# Mutating a minibinder against glycosyltransferase 1 domain containing 1

The starting design was a 74-residue helical minibinder, set against glycosyltransferase 1 domain containing 1 from Boreoeutheria. All structures and binding outcomes described here were computed, not measured.

Target sequence: MRLLFLAVLRPHTGNAVTAQRVRDHLEAEGHVCLLKDASDFAGPADVAHLIRVEAVQAALALHLCRAGQLLQGHGIPFGVIFGGTDLNEDVHQGDKHLVMGKVLEEARFAVAFTESMRAAAGLQWPQAKGKIYVQGQEKTVWWMLPGIPEHR

Starting design: PTEEEEEKEAERQFQSLVKIALLKFEAIRIVDEEKREEGLEDESEAEVRARQEAIFRKAVAAHLAEMRRIRAAQ

Predicted starting complex, target first:
Amino acid sequence: MRLLFLAVLRPHTGNAVTAQRVRDHLEAEGHVCLLKDASDFAGPADVAHLIRVEAVQAALALHLCRAGQLLQGHGIPFGVIFGGTDLNEDVHQGDKHLVMGKVLEEARFAVAFTESMRAAAGLQWPQAKGKIYVQGQEKTVWWMLPGIPEHR
Amino acid sequence: PTEEEEEKEAERQFQSLVKIALLKFEAIRIVDEEKREEGLEDESEAEVRARQEAIFRKAVAAHLAEMRRIRAAQ
């Protein structure tokens, strides 16, 4: 699958490290992952051009406002990954809260790093809670992966 | 935990995230293909999501069963 992955890739940040690790794992699974710096795009039209030229089939974004909003309106399926600052900072700004809600409405799924993050997002956007998955957590029936500790 | 154990746990977390995303994209692709072949253009968003979720859960179960077979062969 040819995937577009948008993230803010400021060097030596946790966001850039996270994005590169996700890209590396996508490529280890045999997919083409076009990791692009969200800050290089002036708006959705520049992303639409990239999608067409590179024959992108699906997309991921790390961080709802900074990257996720650039994926709206292109007619390809996309998922979003909460970056932490979206739920700790952006959600408290009315304009960004509205943008995040619209991104979640169009996104086919969202991934949170913890159940606490999923619960926080579910309080803000109750209608989106059913599409928010928690990575690597052993107690949900909707996913299980090797090496996850069993609950007693 | 040692630094090595922390790094292995981080790798498992990123692998898990990627697997969730890929299995979800596969479920979306399958439902989109079924809609095209069957002409289910008036299916509601909730119905589409329910079909995708069912396929996703089945794929997760199959993945876990495969991992168990690999471990047993070691």

The binder's first helix lay across a target helix and the neighboring strands. Binder Phe14, Val18 and Leu22 lined the target helix, while Leu17, Ala21 and Phe25 faced hydrophobic strand residues. Binder Glu7 and Glu11 formed salt bridges with target Arg21, and Glu53 and Phe56, on the second helix, met target Tyr133.

## Trial 1: L17V

Binder Leu17 sat against target Val22, Ile81, Val111, Phe113 and Gln135. Binding-wise, the L17V variant was predicted to be improved, and it became the current lead. Valine kept all these partners but Val111. The binder shifted, and its Lys24 hydrogen-bonded to the backbone of target Arg108. A compact, β-branched side chain may have let the helix settle more comfortably.

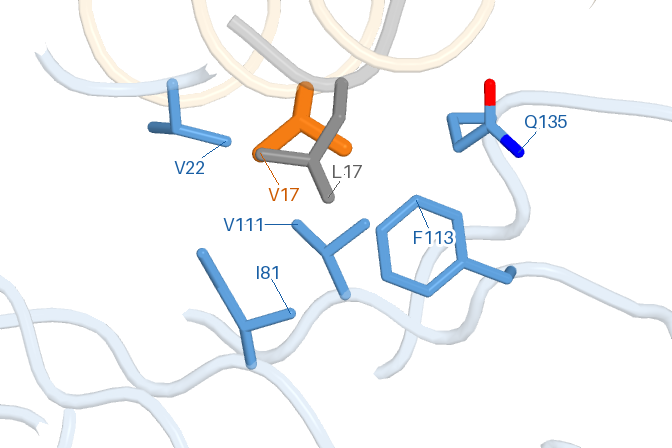
L17V, with the old side chain in gray, the new in orange, and target Val22, Ile81, Val111, Phe113 and Gln135 in blue. Here and below, any dashes link polar atoms that lie close in one sampled model; the text follows the consensus of the predictions, so the two can differ.

## Trial 2: Q15T and S16W

Binder Gln15 rested on target His25, and Ser16 on target Gln135. With Q15T and S16W installed, the design was predicted to be an inferior binder. Threonine only grazed His25, while tryptophan contacted target Val134 and Gln135. The binder moved, and its Val17 and Ile20 left Gln135. The bulky indole may have displaced the helix, though either mutation could have been responsible.

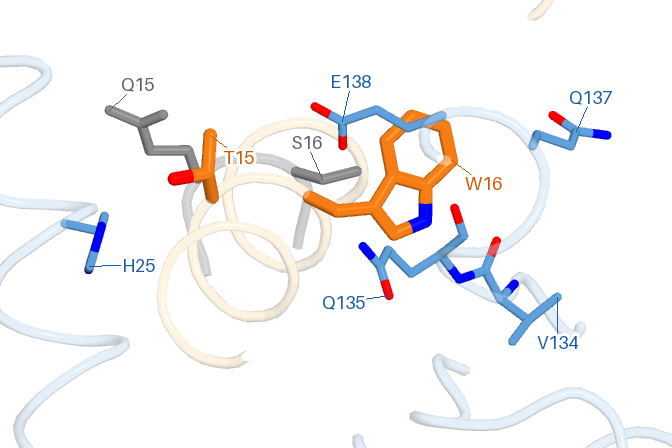
Q15T and S16W near target His25, Val134 and Gln135.

## Trial 3: V17I and L64Y

Binder Val17 touched target Val22, Ile81, Phe113 and Gln135, while Leu64, on the second helix, just brushed target Val134 and Gln135. Against the current lead, the predicted advantage went to the variant, and both mutations were carried forward. The binder repositioned, with isoleucine keeping all of valine's partners except Val22 and tyrosine reaching target Glu138. Added hydrophobic bulk at 17, longer reach at 64, or both could have helped.

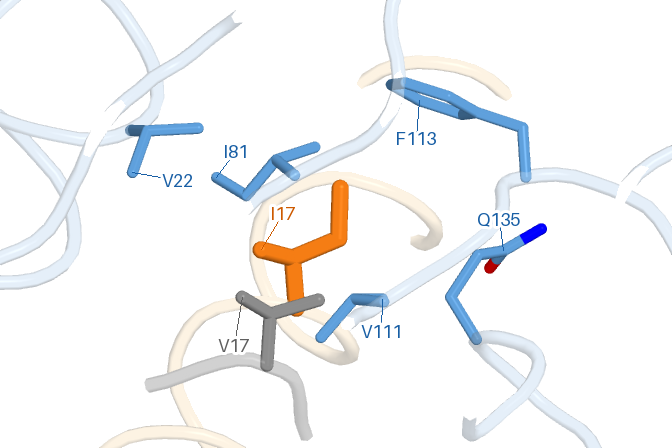
V17I among target Val22, Ile81, Val111, Phe113 and Gln135.

## Trial 4: F56H

Binder Phe56 leaned on target Tyr133. Binding-wise, the F56H variant was predicted to be severely impaired. Histidine still touched Tyr133 and even hydrogen-bonded to it, but binder Lys24 lost its hold on that ring. The new bond probably could not repay the loss of a nonpolar cover for the tyrosine.

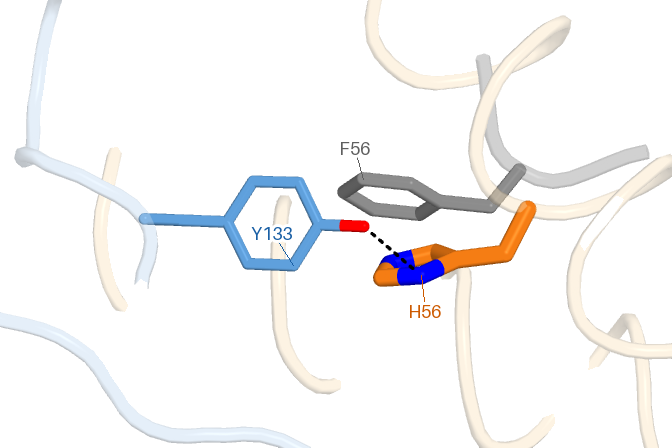
F56H beside target Tyr133.

## Trial 5: F14N and I20M

Binder Phe14 covered target Thr18, Arg21, Val22 and Phe113, and Ile20 met target Val111, Tyr133 and Gln135. With F14N and I20M installed, the model gave an inferior binder. Asparagine retained only Val22, and methionine lay against target Tyr133 and Glu138. Losing the broad aromatic surface was a plausible cause, although the mutations were not separated.

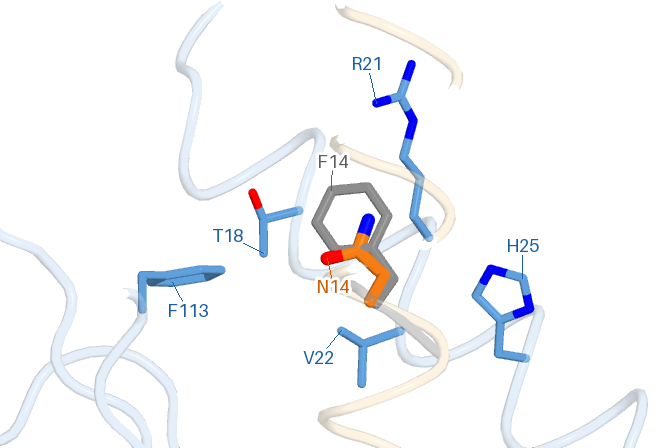
F14N near target Thr18, Arg21, Val22, His25 and Phe113.

## Trial 6: Q15K

Binder Gln15 lay against target His25. Q15K versus the current lead was roughly a tie in predicted binding, and the lead stayed. Lysine made the same contact, suggesting that a long side chain of either kind would serve.

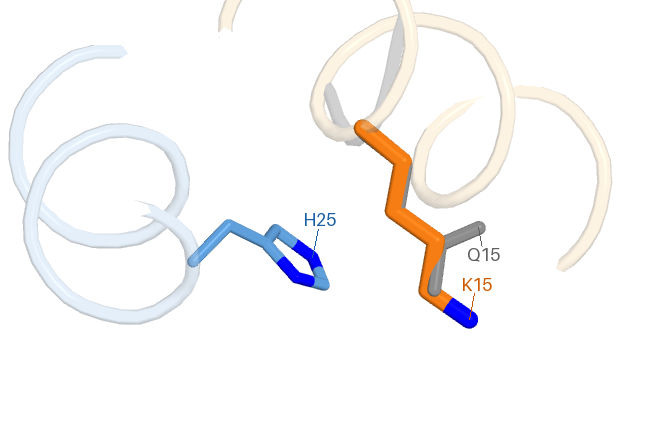
Q15K beside target His25.

## Trial 7: I17Q and K24Q

Binder Ile17 contacted target Ile81, Phe113 and Gln135, while Lys24 touched target Phe109 and hydrogen-bonded to Tyr133. Binding-wise, the I17Q/K24Q variant was predicted to be greatly impaired. Gln17 met target Val111 and Phe113 but left Ile81, and Gln24 kept only Phe109. Placing an amide in a hydrophobic patch and releasing Tyr133 may both have been costly.

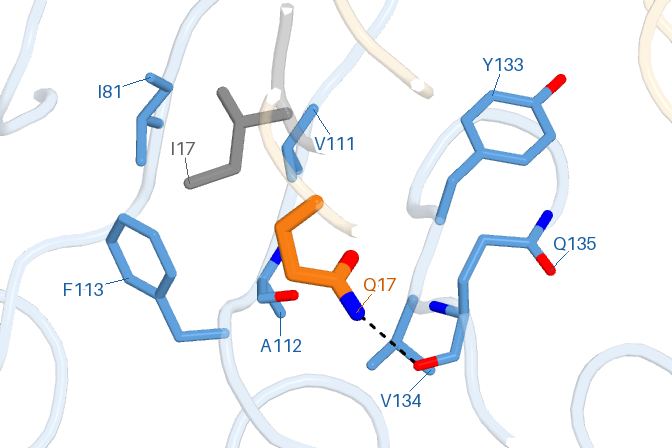
I17Q among target Ile81, Val111, Phe113 and Gln135.

## Trial 8: E26R

Binder Glu26, on the first helix, had no lasting contact with the target. With E26R installed, the design was predicted to be a roughly equivalent binder and was not kept. Arginine found no partner either, which likely explains why reversing the charge mattered so little.

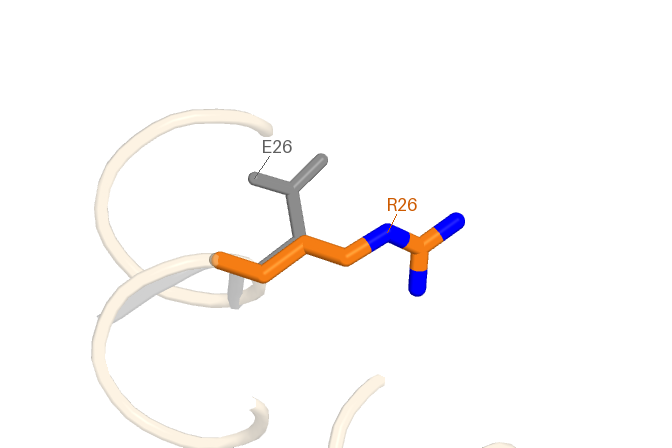
E26R, with no target residue near enough to be drawn.

## Trial 9: Q15K and K24N

Binder Gln15 touched target His25, and Lys24 lay against target Phe109 and Tyr133, hydrogen-bonding to the latter. Compared with the current lead, the variant had the predicted advantage and took its place. Both new residues kept the old contacts, while binder Ser16 and Ile20 gained contact with target Glu138. Because Q15K alone had tied, K24N was the likelier contributor. Asparagine may have held Tyr133 with less flexibility to lose than lysine.

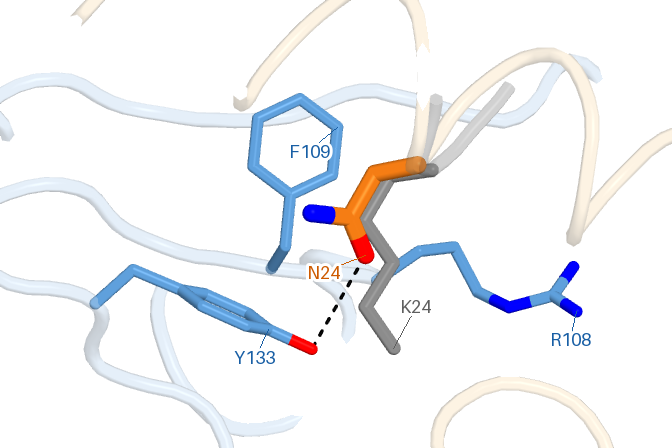
K24N near target Arg108, Phe109 and Tyr133.

## Trial 10: N24K and Y64L

Binder Asn24 touched target Phe109 and hydrogen-bonded to Tyr133, while Tyr64 rested on target Glu138 and Lys139. Binding-wise, the N24K/Y64L variant, which restored two starting residues, was computed to be impaired. The binder shifted, lysine turned from Tyr133 to target Arg108, and leucine met Tyr133 in place of the Glu138 loop. Either lost attachment could have mattered.

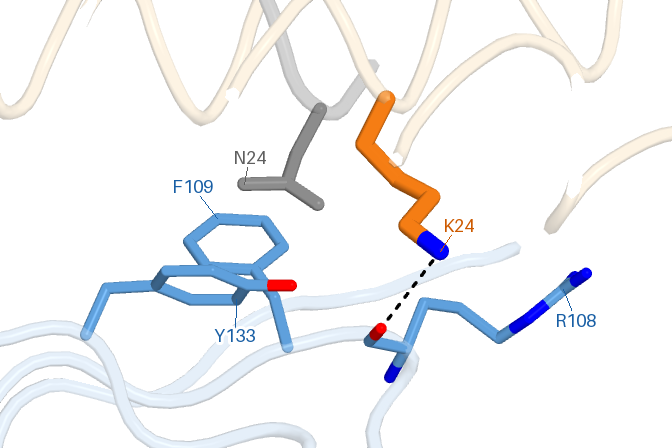
N24K near target Arg108, Phe109 and Tyr133.

## Trial 11: Q13G and E53Y

Binder Gln13 touched target Phe113 and Gln135, and Glu53 hydrogen-bonded to target Tyr133. With Q13G and E53Y installed, the design was expected to bind about equally well, so the lead stood. Glycine gave up nearly all contact, while tyrosine reached target Val141, Trp142 and Leu145. A loss and a gain may have cancelled, or neither mattered much.

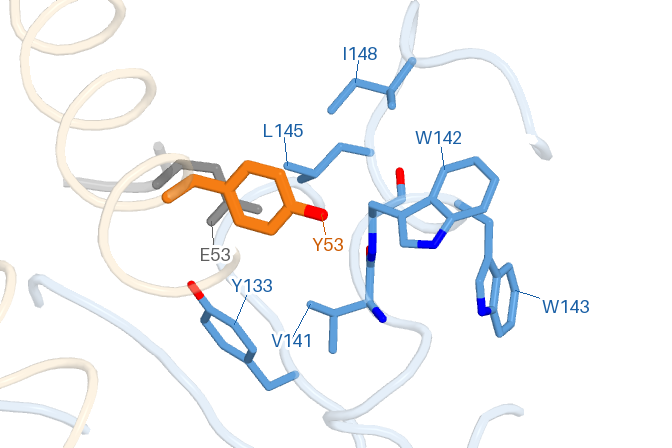
E53Y near target Tyr133, Val141, Trp142 and Leu145.

## Trial 12: V18M and L22F

Binder Val18 nestled against target Val22, His25 and Leu26, and Leu22 against target Leu26, Glu29 and His31. For this pair versus the current lead, the prediction strongly favored the lead. Methionine kept valine's partners, while phenylalanine traded His31 for His25. The binder moved, and its Ser16 lost hydrogen bonds to target Gly136 and Glu138, suggesting that the two helices met too closely to admit extra bulk.

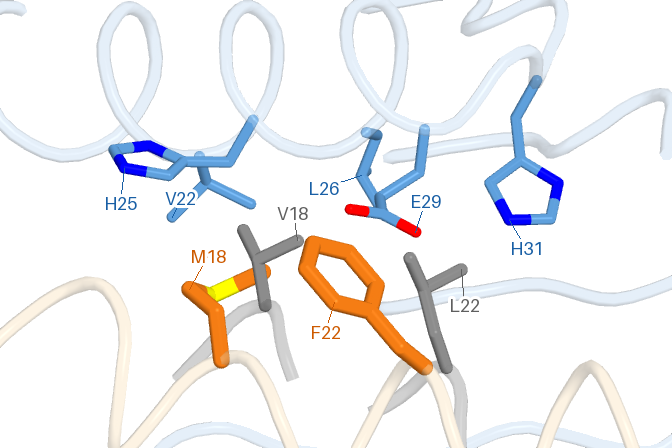
V18M and L22F along target Val22, His25, Leu26, Glu29 and His31.

## Trial 13: F25L and F56H

Binder Phe25 sat among target Met1, Leu3, Ala58 and Phe109, and Phe56 on target Tyr133. Binding-wise, the F25L/F56H variant was predicted to be badly impaired. Leucine no longer reached Ala58, and although histidine stayed on Tyr133, binder Asn24 lost its hydrogen bond there. F56H alone had already carried a large predicted penalty, so the effect of F25L remained unknown.

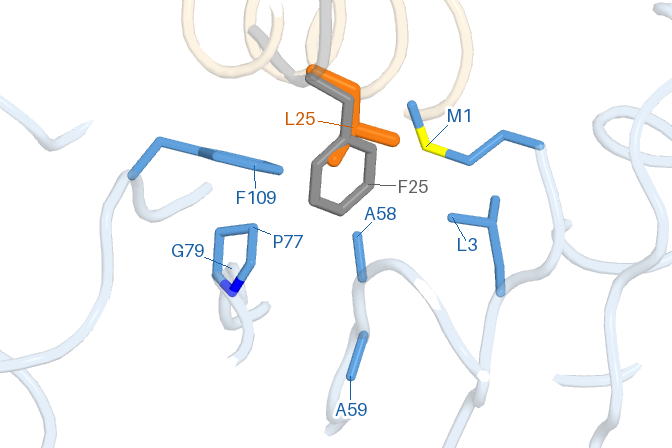
F25L among target Met1, Leu3, Ala58 and Phe109.

## Trial 14: L22M and D32P

Binder Leu22 touched target Leu26, Glu29 and His31, and Asp32 formed a salt bridge with target Arg108. With L22M and D32P installed, the design was modelled as a far inferior binder. Methionine exchanged Glu29 for target Met1, proline made no stable contact, and the shifted binder brought its Arg36 near the like-charged Arg108. Proline, which removed the salt bridge and tends to disrupt helices, was the likelier cause, though it was not tested alone.

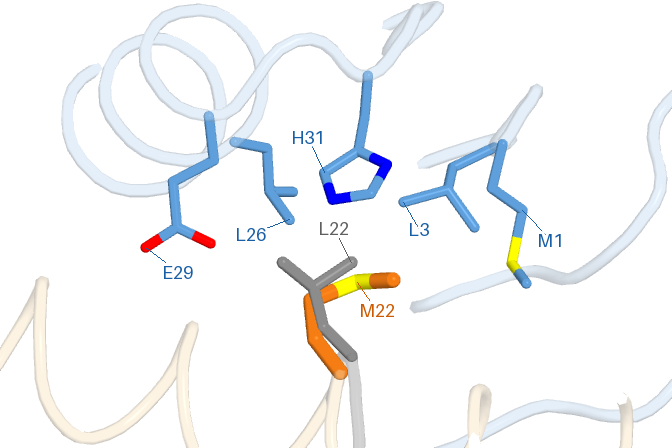
L22M near target Met1, Leu26, Glu29 and His31.

## Trial 15: I17Y and N24F

Binder Ile17 met target Ile81, Phe113 and Gln135, while Asn24 met target Phe109 and Tyr133. Between this variant and the current lead, the predicted advantage lay with the lead. Tyrosine kept only Phe113, and phenylalanine left Tyr133 to lie on target Pro77, Arg108 and Phe109. The binder shifted, perhaps because one or both rings were too large.

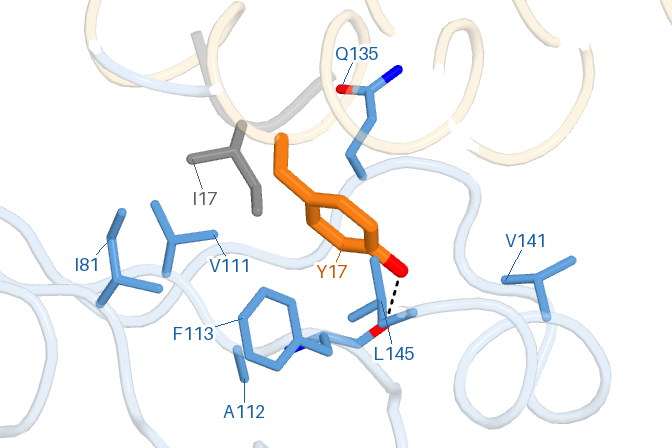
I17Y near target Ile81, Val111, Phe113 and Gln135.

## Trial 16: V18F and Q52E

Binder Val18 contacted target Val22, His25 and Leu26, and Gln52 hydrogen-bonded to both the backbone and side chain of target Arg108. Binding-wise, the V18F/Q52E variant was predicted to be heavily impaired. Phenylalanine swapped Val22 for target Glu29 as the binder moved. Glutamate formed a salt bridge with Arg108 but lost the backbone bond. Crowding at 18 or the missing amide donor at 52 could explain the result.

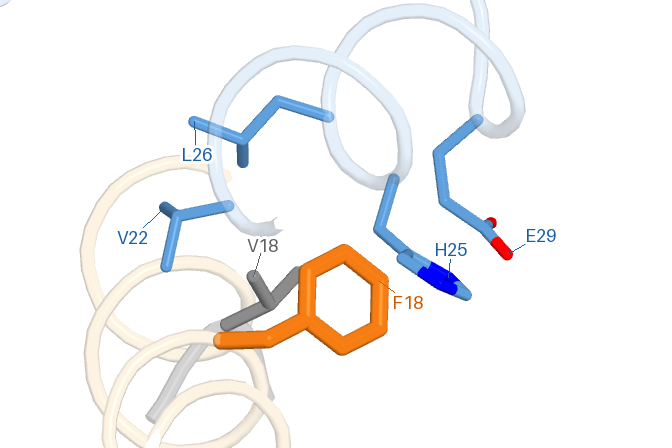
V18F against target Val22, His25, Leu26 and Glu29.

## Trial 17: V18I and R57F

Binder Val18 rested on target Val22, His25 and Leu26, while Arg57 only skimmed target Trp143. With V18I and R57F installed, the prediction was an inferior binder. Isoleucine kept the same partners and phenylalanine reached target Val141, but binder Glu11 lost its salt bridge to target Arg21 as Glu7 gained one. These contacts offered no clear explanation.

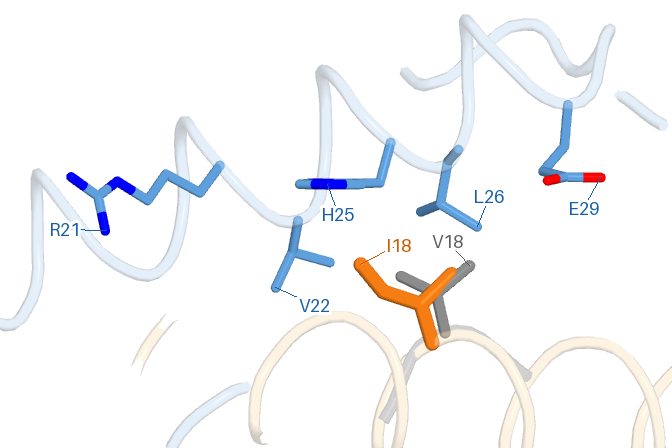
V18I beside target Val22, His25 and Leu26.

## Trial 18: E53L

Binder Glu53 hydrogen-bonded to target Tyr133. E53L versus the current lead was about a tie in predicted binding, and it was not adopted. Leucine lay against the ring instead, suggesting that this hydrogen bond was replaceable.

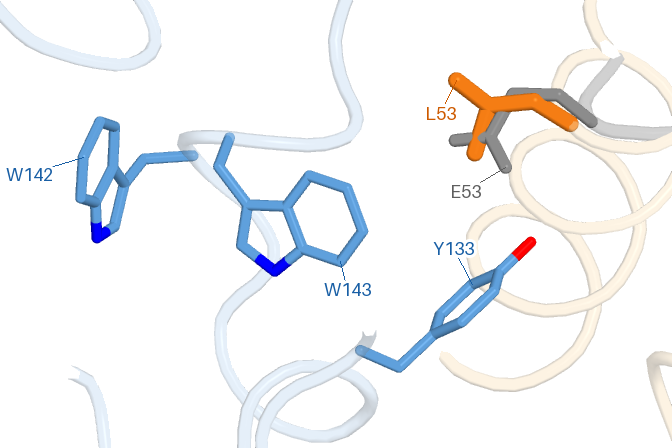
E53L near target Tyr133, Trp142 and Trp143.

## The final design

The best design came from trial 9 and differed from the start by Q15K, L17I, K24N and L64Y. It was predicted to bind far better than the starting design, with a confidently modelled interface.

Final sequence: PTEEEEEKEAERQFKSIVKIALLNFEAIRIVDEEKREEGLEDESEAEVRARQEAIFRKAVAAHYAEMRRIRAAQ

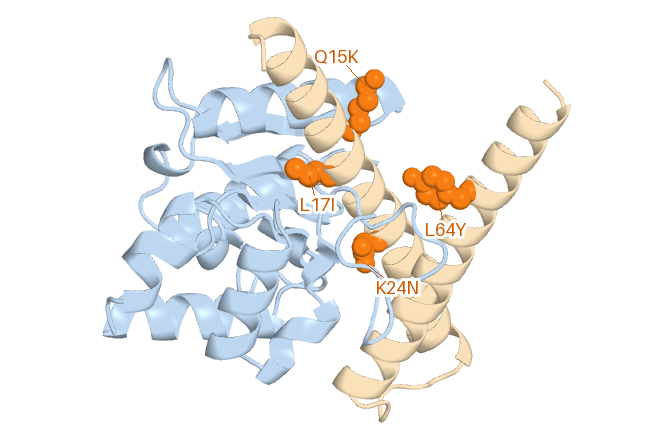
The final complex, with the target in pale blue, the binder in pale orange and side chains that differ from the start as orange spheres.

## What this target wants from a binder

The predictions favored a helix with closely fitted hydrophobic side chains. Binder position 17 suited a β-branched residue, valine or isoleucine, against target Ile81 and Phe113. Binder Phe14, Val18 and Leu22 carried the contact with the target helix, and Phe25 covered the patch around target Leu3 and Phe109, though these were only changed in paired mutations.

Around target Tyr133, the predictions favored phenylalanine at binder position 56 and a short hydrogen-bonding asparagine at 24. At the edges, the best design placed Tyr64 on the target's Glu138 loop, Glu11 by target Arg21, and Asp32 and Gln52 by target Arg108. Binder positions 15, 26 and 53 tolerated the single mutations tried.

The clearest thing to avoid was histidine at binder position 56. Paired mutations also argued against polar residues at 14 or 17, larger side chains at 16, 18 or 22, and proline at 32. A new hydrogen bond or salt bridge did not ensure better predicted binding, and the predictions generally favored preserving the hydrophobic fit.